Antibody Fv design against a bacterial GIY-YIG nuclease family protein

Target sequence: MSWYIYIIRCKDNRLYTGITKDLERRVKEHNSGYGCRFTKYRTPVQLVHSEEVISRPEALKRELEIKSLRRVKKLELIG

Starting Fv: VH: EVQLVQSGAEVKKPGASVKVSCKASGYTFTNYKMSWVRQAPGQRLEWMGYIFLLSGNAKYNEKFTGRVTITRDTSASTAYMELSSLRSEDTAVYYCAREPRSNPYDYEDYLDYWGQGTLVTVSS VL: DIQMTQSPSSLSASVGDRVTITCRASQDISSYLNWYQQKPGKAPKLLLYYASKLQSGVPSRFSGSGSGTDYTLTISSLQPEDFATYFCQQDYSTSETFGGGTKVEIK

In silico complex, binder last:
């Protein structure tokens, strides 16, 4: 089954990068305040980028890469 | 000590391809990104692209539009740059260069160690 | 792409002189600017990063300043080994670009 790397934009315009097997479910969890500590008080969030990969190890590698990018370079990725 | 050792000079005809290697030693290869930069005679340095060495994911300068491919072999601690459909204006010295490891507080994308360069000459 | 304009393109100087080289970006690059030294037949060598941070092993006579679009490399007292070409580079965007270089020659 597929894994996704995603970027969400928080209410305060901060960007959060994560991985999931189900994008729709995960965005809903973030918006309900039960996504993670970073997003808990920064809802609503908007999905702004996603990438599909075939495995969790590939998703984790890509998550690390995206997290290493400065905001300006993440925005280039988003468009 | 950090070393980047590149393959030797090459002479190519227009329309051919060239693949330059860059063997790294003295550090943990996959913790870094590797960039490729070229310098034509009397011209400024020109960034060609980089590769995340852990994943193999690469980003390219669109000027080269599908002609450049950057890869690596982690077991050999070696990065590669292949340039296809060579033209005379591709005559240049090609460098590999290491970017330091980034962290959340210090996004360091400068090129701290460079290979010795590989001259590629494209002539009929 | 962000265009990097260096000036002067060359200069002549004597040992002991203060040398100043400028680099202008076509847009604000928020101090994401690096300086390199290149001698004939050699690869570039990193001198400064993030406009003003000195790379390990680089003599303190090299310094950098600037912000926004305008940046300066200064050599406080030129030494014989400093005769070389100097390049700026922005790493603000993924599509990195270099200045045209400044050749520092013996007077």
């Amino acid at each position: 089954m597929s894994w996704y790397i995603y970027i969400i934009r928080c209410k305060d315009n901060r960007l959060y990068t994560g991985i999931t097997k189900d994008l729709e479910r995960r965005v809903k969890e973030h918006n309900s305040g039960y996504g993670c500590r970073f997003t808990k008080y920064r809802t609503p969030v908007q999905l702004v980028h996603s990438e599909e990969v075939i495995s969790r190890p590939e998703a984790l590698k890509r998550e690390l890469e995206i997290k290493s990018l400065r905001r300006v370079k993440k925005l280039e990725l988003i468009g | 000590e950090v070393q980047l050792v590149q393959s030797g000079a090459e002479v190519k005809k227009p329309g051919a391809s060239v693949k330059v290697s860059c063997k790294a030693s003295g550090y943990t290869f996959t913790n870094y990104k590797m960039s490729w930069v070229r310098q034509a005679p009397g011209q400024r340095l020109e960034w060609m692209g980089y590769i995340f060495l852990l994943s193999g994911n690469a980003k390219y300068n669109e000027k080269f539009t599908g002609r450049v491919t950057i890869t690596r072999d982690t077991s050999a601690s070696t990065a590669y740059m292949e340039l296809s459909s060579l033209r005379s204006e591709d005559t240049a010295v090609y460098y590999c260069a290491r970017e330091p490891r980034s962290n959340p507080y210090d996004y360091e994308d400068y090129l701290d160690y460079w290979g010795q360069g590989t001259l590629v000459t494209v002539s009929s | 792409d962000i265009q990097m304009t260096q000036s002067p393109s060359s200069l002549s100087a004597s040992v002991g002189d203060r040398v100043t080289i400028t680099c202008r970006a076509s847009q604000d690059i928020s101090s994401y600017l690096n300086w390199y030294q290149q001698k004939p037949g050699k690869a570039p060598k990193l001198l400064l990063y993030y406009a003003s941070k000195l790379q390990s092993g680089v003599p303190s006579r090299f310094s950098g300043s600037g912000s926004g679009t305008d940046y300066t490399l200064t050599i406080s007292s030129l030494q014989p080994e400093d005769f070389a070409t100097y390049f700026c580079q922005q790493d603000y965007s993924t599509s990195e670009t270099f200045g045209g270089g400044t050749k520092v020659e013996i007077k």

The site is a mostly helical, highly charged stretch of the nuclease, from Lys61 to Leu77, with Leu69 and Arg70 in a connecting loop. In the starting design, CDR-H2 meets Lys61 and Glu65, CDR-H3 covers Ser68 to Arg70 and reaches Lys73, and the light chain touches Arg70, Val72, Lys73 and Glu76.

Every structure and binding outcome here comes from computation, with no experiment behind it. Binder residues are marked VH or VL, unmarked residues belong to the target, and numbering is sequential along each chain. Each round alters the incumbent, the best design so far, and is compared with it.

Round 1. Methionine in place of VH Tyr50, with asparagine in place of VL Tyr32, gives a far poorer predicted binder. The variant has no reliable pose, so its contacts are unknown. Before the swaps, VH Tyr50 only grazes Leu69, while VL Tyr32 lies against Arg70. Losing a ring beside that arginine may be costly, but either swap could be responsible. The starting design stays.

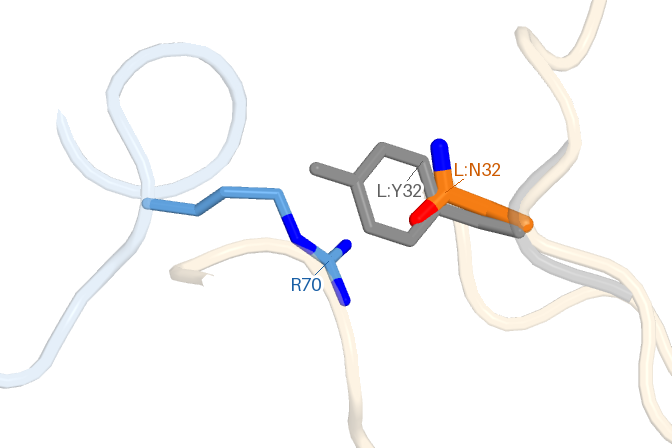
Asparagine in place of VL Tyr32 near Arg70, overlaid on the incumbent's pose, with the old side chain gray, the new one orange and target residues blue. These views use one predicted model apiece and draw its polar contacts as dashes; only those that persist from model to model count as bonds in the text.

Round 2. With aspartate in place of VH Leu54 and arginine in place of VL Tyr32, the Fv is a comparable predicted binder. VH Asp54 rests against Lys61 as the leucine does. VL Arg32 keeps the packing on Arg70 but brings like charges together, and Arg70 loses its salt bridge to VL Asp91 and its backbone hydrogen bond with VH Tyr107. The contacts do not explain why these losses cost so little. Neither swap is kept.

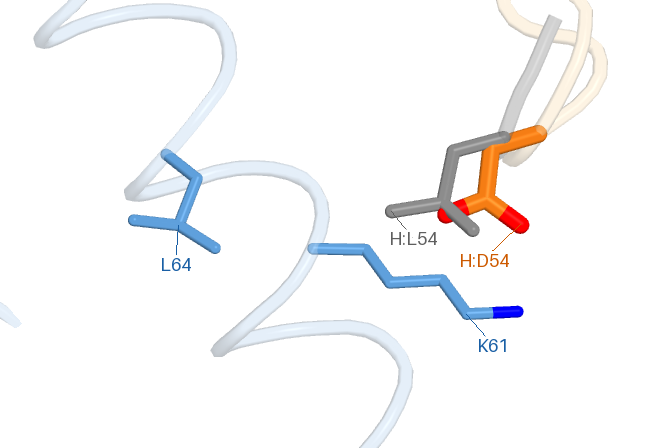
Aspartate in place of VH Leu54, with Lys61 and Leu64.

Round 3. Serine in place of VH Asn57 leaves the design an essentially equal predicted binder. The asparagine's hydrogen bond to Glu65 gives way to packing against Arg62. That bond seems replaceable, perhaps because an exposed polar pair gains little over bonding with water. The incumbent is unchanged.

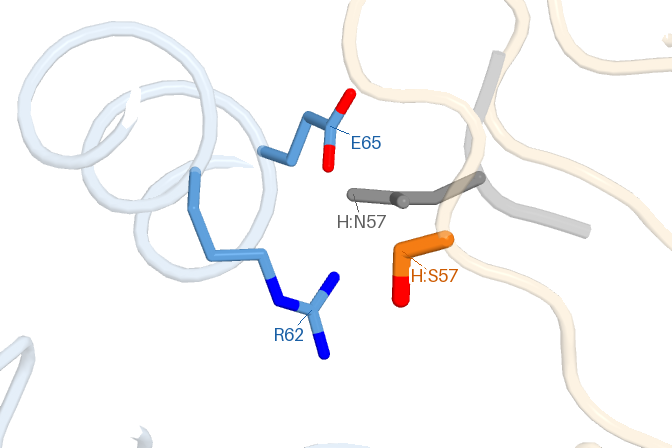
Serine in place of VH Asn57, with Arg62 and Glu65.

Round 4. Phenylalanine in place of VH Ser102 and asparagine in place of VL Asp91 together make a better predicted binder. VH Phe102 merely brushes Ser68, like the serine before it. VL Asn91 gives up the salt bridge to Arg70 but retains the backbone hydrogen bonds to Arg70 and Lys73. Elsewhere, VH Asn57 moves its hydrogen bond from Glu65 to Arg62, VH Tyr107 stops packing on Ser68 and Leu69, and VH Lys33 approaches the like-charged Lys73. These shifts offer no clear reason for the gain. Both swaps carry forward.

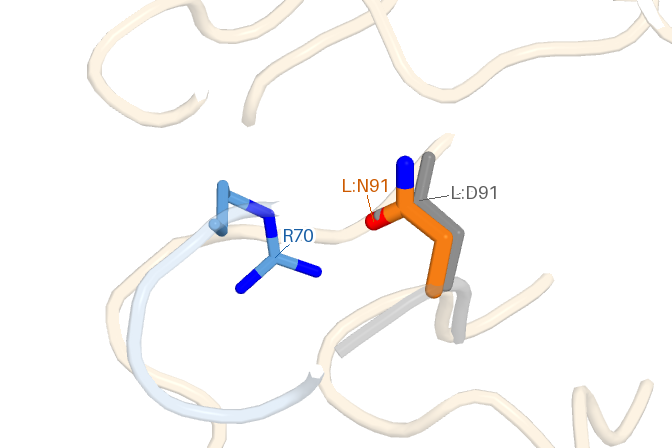
Asparagine in place of VL Asp91, with Arg70.

Round 5. Valine in place of VH Asn57 yields a better predicted binder. Packing against Arg62 replaces the hydrogen bond to it. Serine also packs there, without benefit in the earlier background, so the gain may come from valine's compact nonpolar surface meeting the arginine's hydrocarbon stem. This design becomes the incumbent.

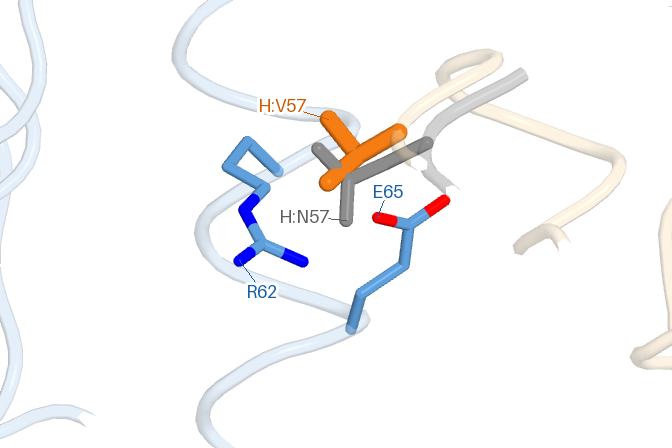
Valine in place of VH Asn57, with Arg62 and Glu65.

Round 6. Given proline in place of VH Glu99 and asparagine in place of VH Asp106, the Fv is a better predicted binder. VH Glu99 has only marginal contact with Lys73, VH Asp106 packs on Arg70, and neither replacement touches the target consistently. The gains appear elsewhere in CDR-H3: VH Phe102 settles against Glu65 and Ser68, and VH Pro104 against Leu64. The pair probably reshapes or stiffens the loop, though their shares cannot be separated. Both are kept.

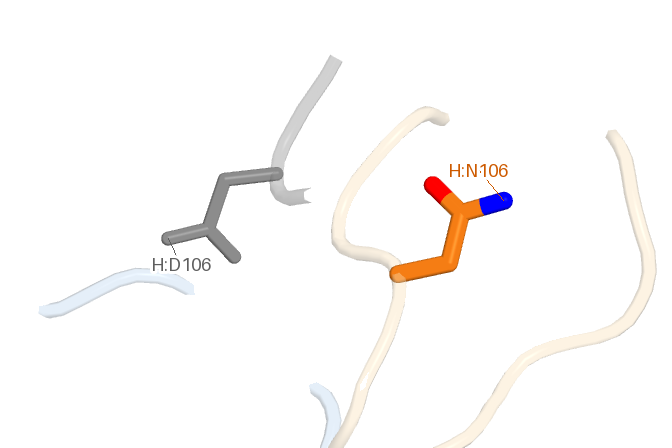
Asparagine in place of VH Asp106, with the earlier binder overlaid on the new pose and no target residue near enough to draw.

Round 7. Histidine in place of VH Phe52, with glutamine in place of VL Tyr32, produces a much poorer predicted binder. No dependable pose emerges. In the incumbent, VH Phe52 lies across Glu65 and Leu69, and VL Tyr32 against Arg70. Histidine's smaller, more polar ring may suit the leucine badly, but the light-chain swap could also contribute. Both are dropped.

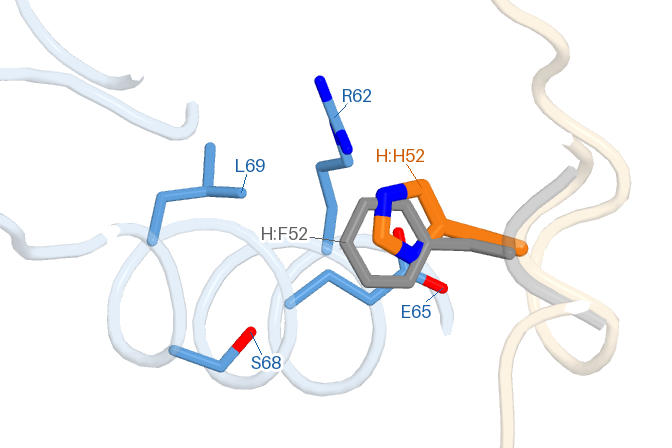
Histidine in place of VH Phe52, overlaid on the incumbent's pose, with Arg62, Glu65, Ser68 and Leu69.

Round 8. Tyrosine in place of VH Val57 and tryptophan in place of VL Tyr92 make the Fv a poorer predicted binder. VH Tyr57 still packs on Arg62, and VL Trp92 preserves the packing on Val72 and the backbone hydrogen bond to Arg70. Extra bulk finds no new partner and may fit less well, but the contacts do not locate the loss. The incumbent stands.

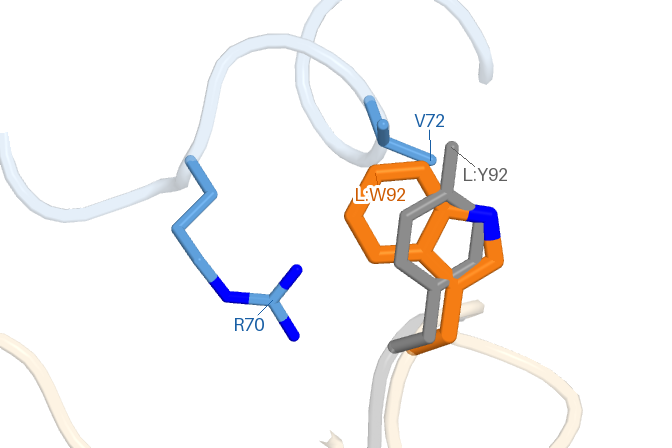
Tryptophan in place of VL Tyr92, with Arg70 and Val72.

Round 9. With isoleucine in place of VH Phe52 and asparagine in place of VL Ser93, the result is a far poorer predicted binder. It cannot be placed on the target with confidence. VL Ser93 only skims Lys73 and Glu76, so suspicion falls more on the lost ring over Glu65 and Leu69. Isoleucine is hydrophobic but lacks that flat face. Neither swap survives.

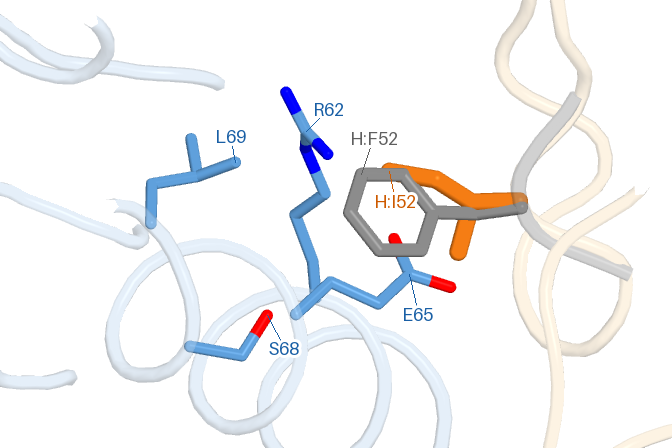
Isoleucine in place of VH Phe52, overlaid on the incumbent's pose, with Arg62, Glu65, Ser68 and Leu69.

Round 10. Serine in place of VH Phe52, plus aspartate in place of VL Tyr92, leaves a much poorer predicted binder. Its pose is uncertain. The swaps remove the aromatic cover from Leu69 and Val72, and small polar side chains are unlikely to replace it at either spot. The incumbent remains.

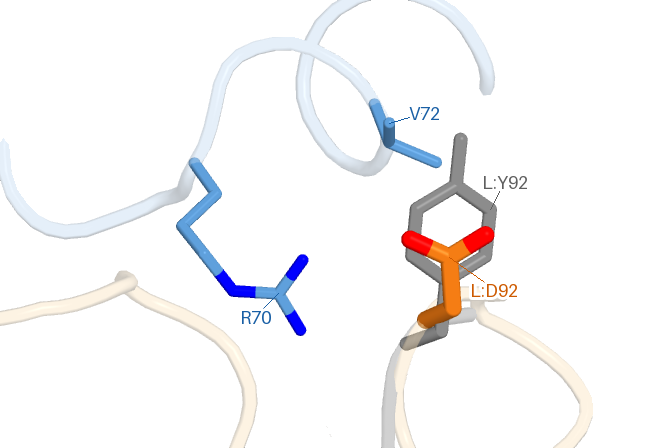
Aspartate in place of VL Tyr92, overlaid on the incumbent's pose, with Arg70 and Val72.

Round 11. Glutamate in place of VH Pro104 makes neither a better nor a poorer predicted binder. The proline packs on Leu64 and Lys67, while the glutamate touches only Lys67 and forms no salt bridge. Favorable charge may offset the lost packing, or the position may simply be tolerant. Proline stays.

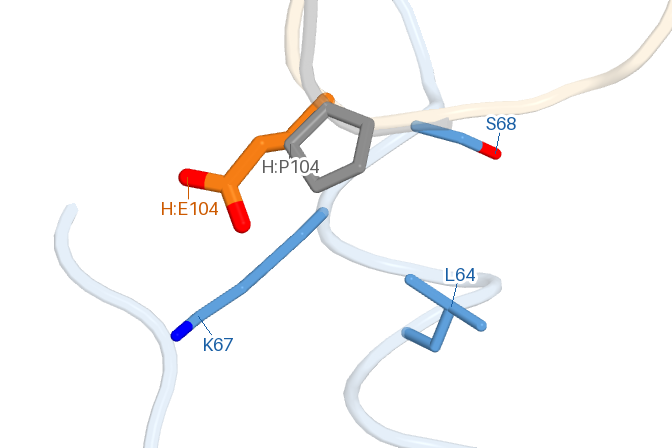
Glutamate in place of VH Pro104, with Leu64, Lys67 and Ser68.

Round 12. Threonine in place of VH Ser55 turns the incumbent into a far poorer predicted binder. No trustworthy pose remains. The serine hydrogen-bonds to Glu65 through both backbone and side chain. Threonine keeps the hydroxyl, so its added methyl group probably crowds the site or disturbs the CDR-H2 turn. The swap is discarded.

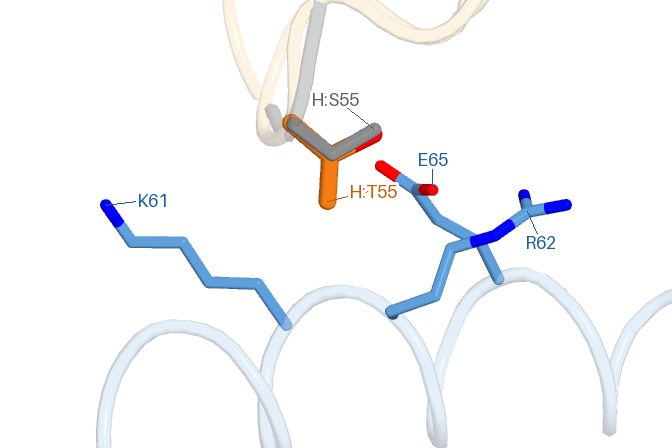
Threonine in place of VH Ser55, overlaid on the incumbent's pose, with Lys61, Arg62 and Glu65.

Round 13. With tyrosine in place of VH Leu54, the design is a much poorer predicted binder. The ring keeps the packing on Lys61 and extends to Glu58, while VH Asn31 gains a hydrogen bond to Lys61. These added contacts do not account for the decline. Since the smaller aspartate is tolerated in round 2, albeit with another swap, bulk is a plausible cause. Leucine is retained.

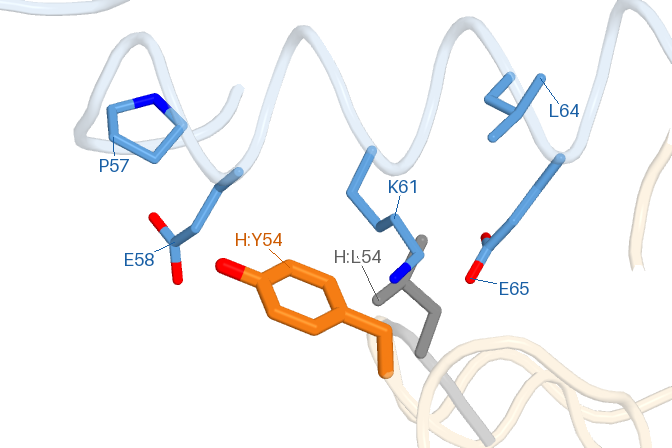
Tyrosine in place of VH Leu54, with Pro57, Glu58, Lys61, Leu64 and Glu65.

Round 14. Isoleucine in place of VH Phe52 and serine in place of VH Val57 give a far poorer predicted binder. The variant finds no settled pose. The swaps remove the ring on Glu65 and Leu69 and the nonpolar contact with Arg62. Isoleucine also features in round 9, making it the likelier cause, though it is not tested alone. Neither is adopted.

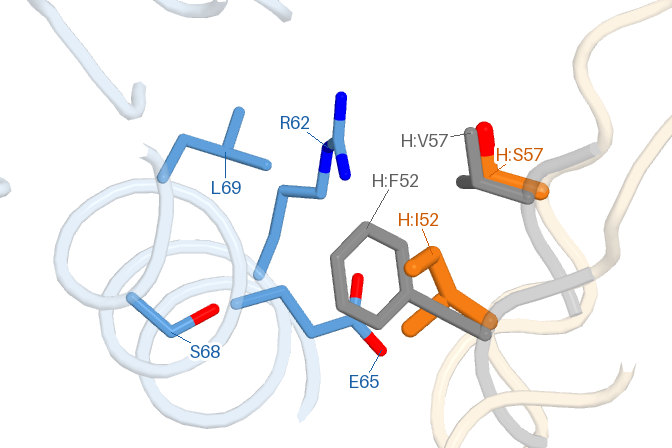
Isoleucine in place of VH Phe52 and serine in place of VH Val57, overlaid on the incumbent's pose, with Arg62, Glu65, Ser68 and Leu69.

Round 15. Carrying leucine in place of VH Phe52 and valine in place of VH Leu54, the Fv is a much poorer predicted binder. Its placement is unreliable. Both side chains stay hydrophobic but shrink, which may leave gaps over Glu65 and Leu69 or against Lys61. The incumbent holds.

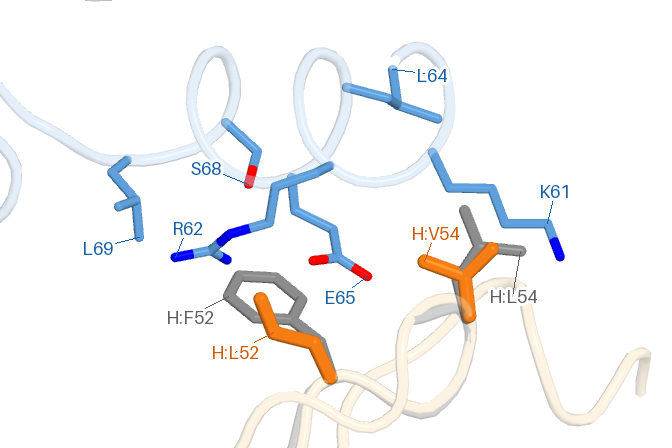
Leucine in place of VH Phe52 and valine in place of VH Leu54, overlaid on the incumbent's pose, with Lys61, Arg62, Glu65 and Leu69 among the residues drawn.

Round 16. Asparagine in place of VH Phe52 results in a far poorer predicted binder. This swap alone is enough to lose a credible pose. A small amide could in principle bond to Glu65, but it cannot cover Leu69 as the ring does, which supports the view that broad nonpolar packing matters here. Phenylalanine stays.

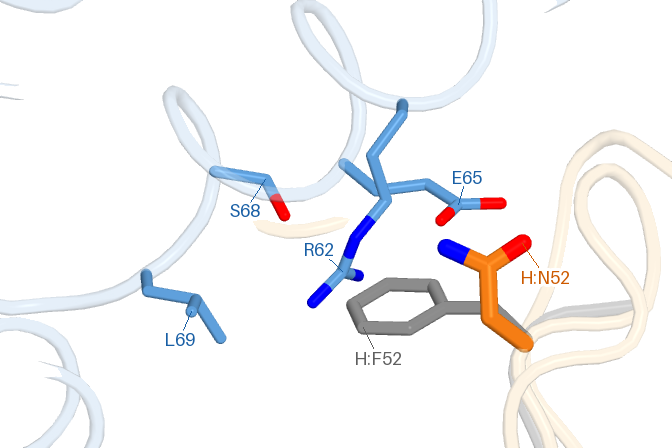
Asparagine in place of VH Phe52, overlaid on the incumbent's pose, with Arg62, Glu65, Ser68 and Leu69.

Round 17. Methionine in place of both VH Phe52 and VH Tyr107 makes a much poorer predicted binder. No convincing pose is found. In the incumbent, VH Tyr107 spans Ser68, Leu69 and Arg70, so both rings touch Leu69. Flexible methionines probably cannot reproduce their rigid surfaces, although the tyrosine's own contribution is unresolved. Both swaps are rejected.

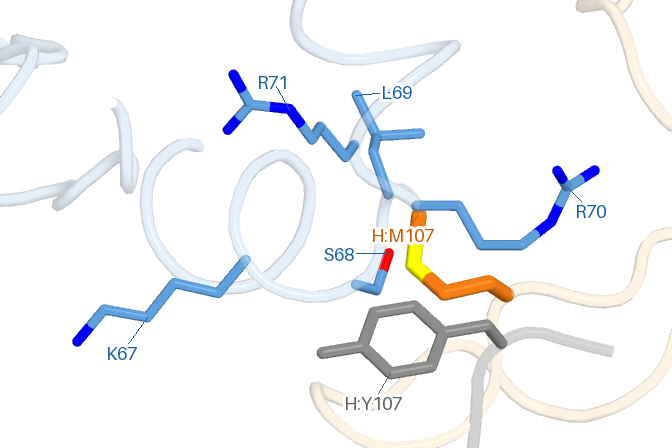
Methionine in place of VH Tyr107, overlaid on the incumbent's pose, with Lys67, Ser68, Leu69, Arg70 and Arg71.

The best design overall comes from round 6 and carries VH Val57, VH Pro99, VH Phe102, VH Asn106 and VL Asn91. It is a far better predicted binder than the starting Fv, with a confidently modelled interface.

Final Fv: VH: EVQLVQSGAEVKKPGASVKVSCKASGYTFTNYKMSWVRQAPGQRLEWMGYIFLLSGVAKYNEKFTGRVTITRDTSASTAYMELSSLRSEDTAVYYCARPPRFNPYNYEDYLDYWGQGTLVTVSS VL: DIQMTQSPSSLSASVGDRVTITCRASQDISSYLNWYQQKPGKAPKLLLYYASKLQSGVPSRFSGSGSGTDYTLTISSLQPEDFATYFCQQNYSTSETFGGGTKVEIK

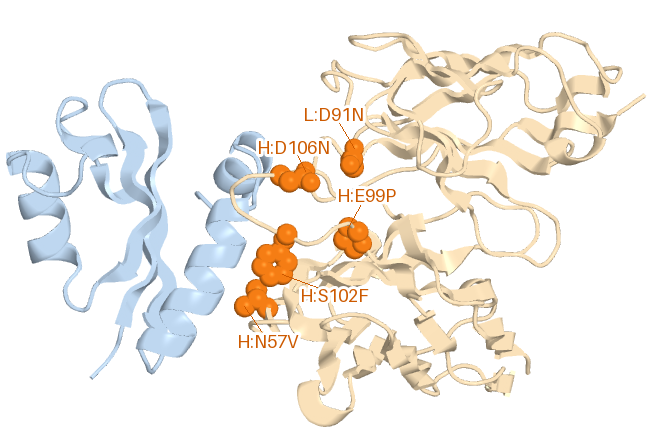
The whole final complex, with the target pale blue, the binder pale orange and side chains that differ from the start as orange spheres.

The predictions favor a binder that holds Glu65 and Leu69 with phenylalanine at VH 52 and serine at VH 55. Every variant lacking that phenylalanine is a far poorer predicted binder, though only asparagine is tested alone. Alongside, they favor compact nonpolar side chains: VH Val57 against Arg62 and VH Leu54 against Lys61. In CDR-H3, VH Phe102 covers Leu64, Glu65 and Ser68, and VH Tyr107 spans Ser68 to Arg70, while VH 104 accepts proline or glutamate.

At the other end of the modelled site, VL Tyr32 packs on Arg70 and VL Tyr92 on Val72, although neither is tested in isolation. Backbone hydrogen bonds link VL Asn91 and VL Tyr92 to Arg70, VL Thr94 hydrogen-bonds to Glu76, and VH Asp109 forms a salt bridge with Lys73.

The predictions argue against replacing the ring at VH 52, adding a branch at VH 55 or placing a large aromatic at VH 54. Nor do they reward acidic residues simply because the site is basic: the best design sheds acids at VH 99, VH 106 and VL 91, and tolerates VH Lys33 near Lys73. They favor close-fitting packing and well-placed hydrogen bonds over added negative charge.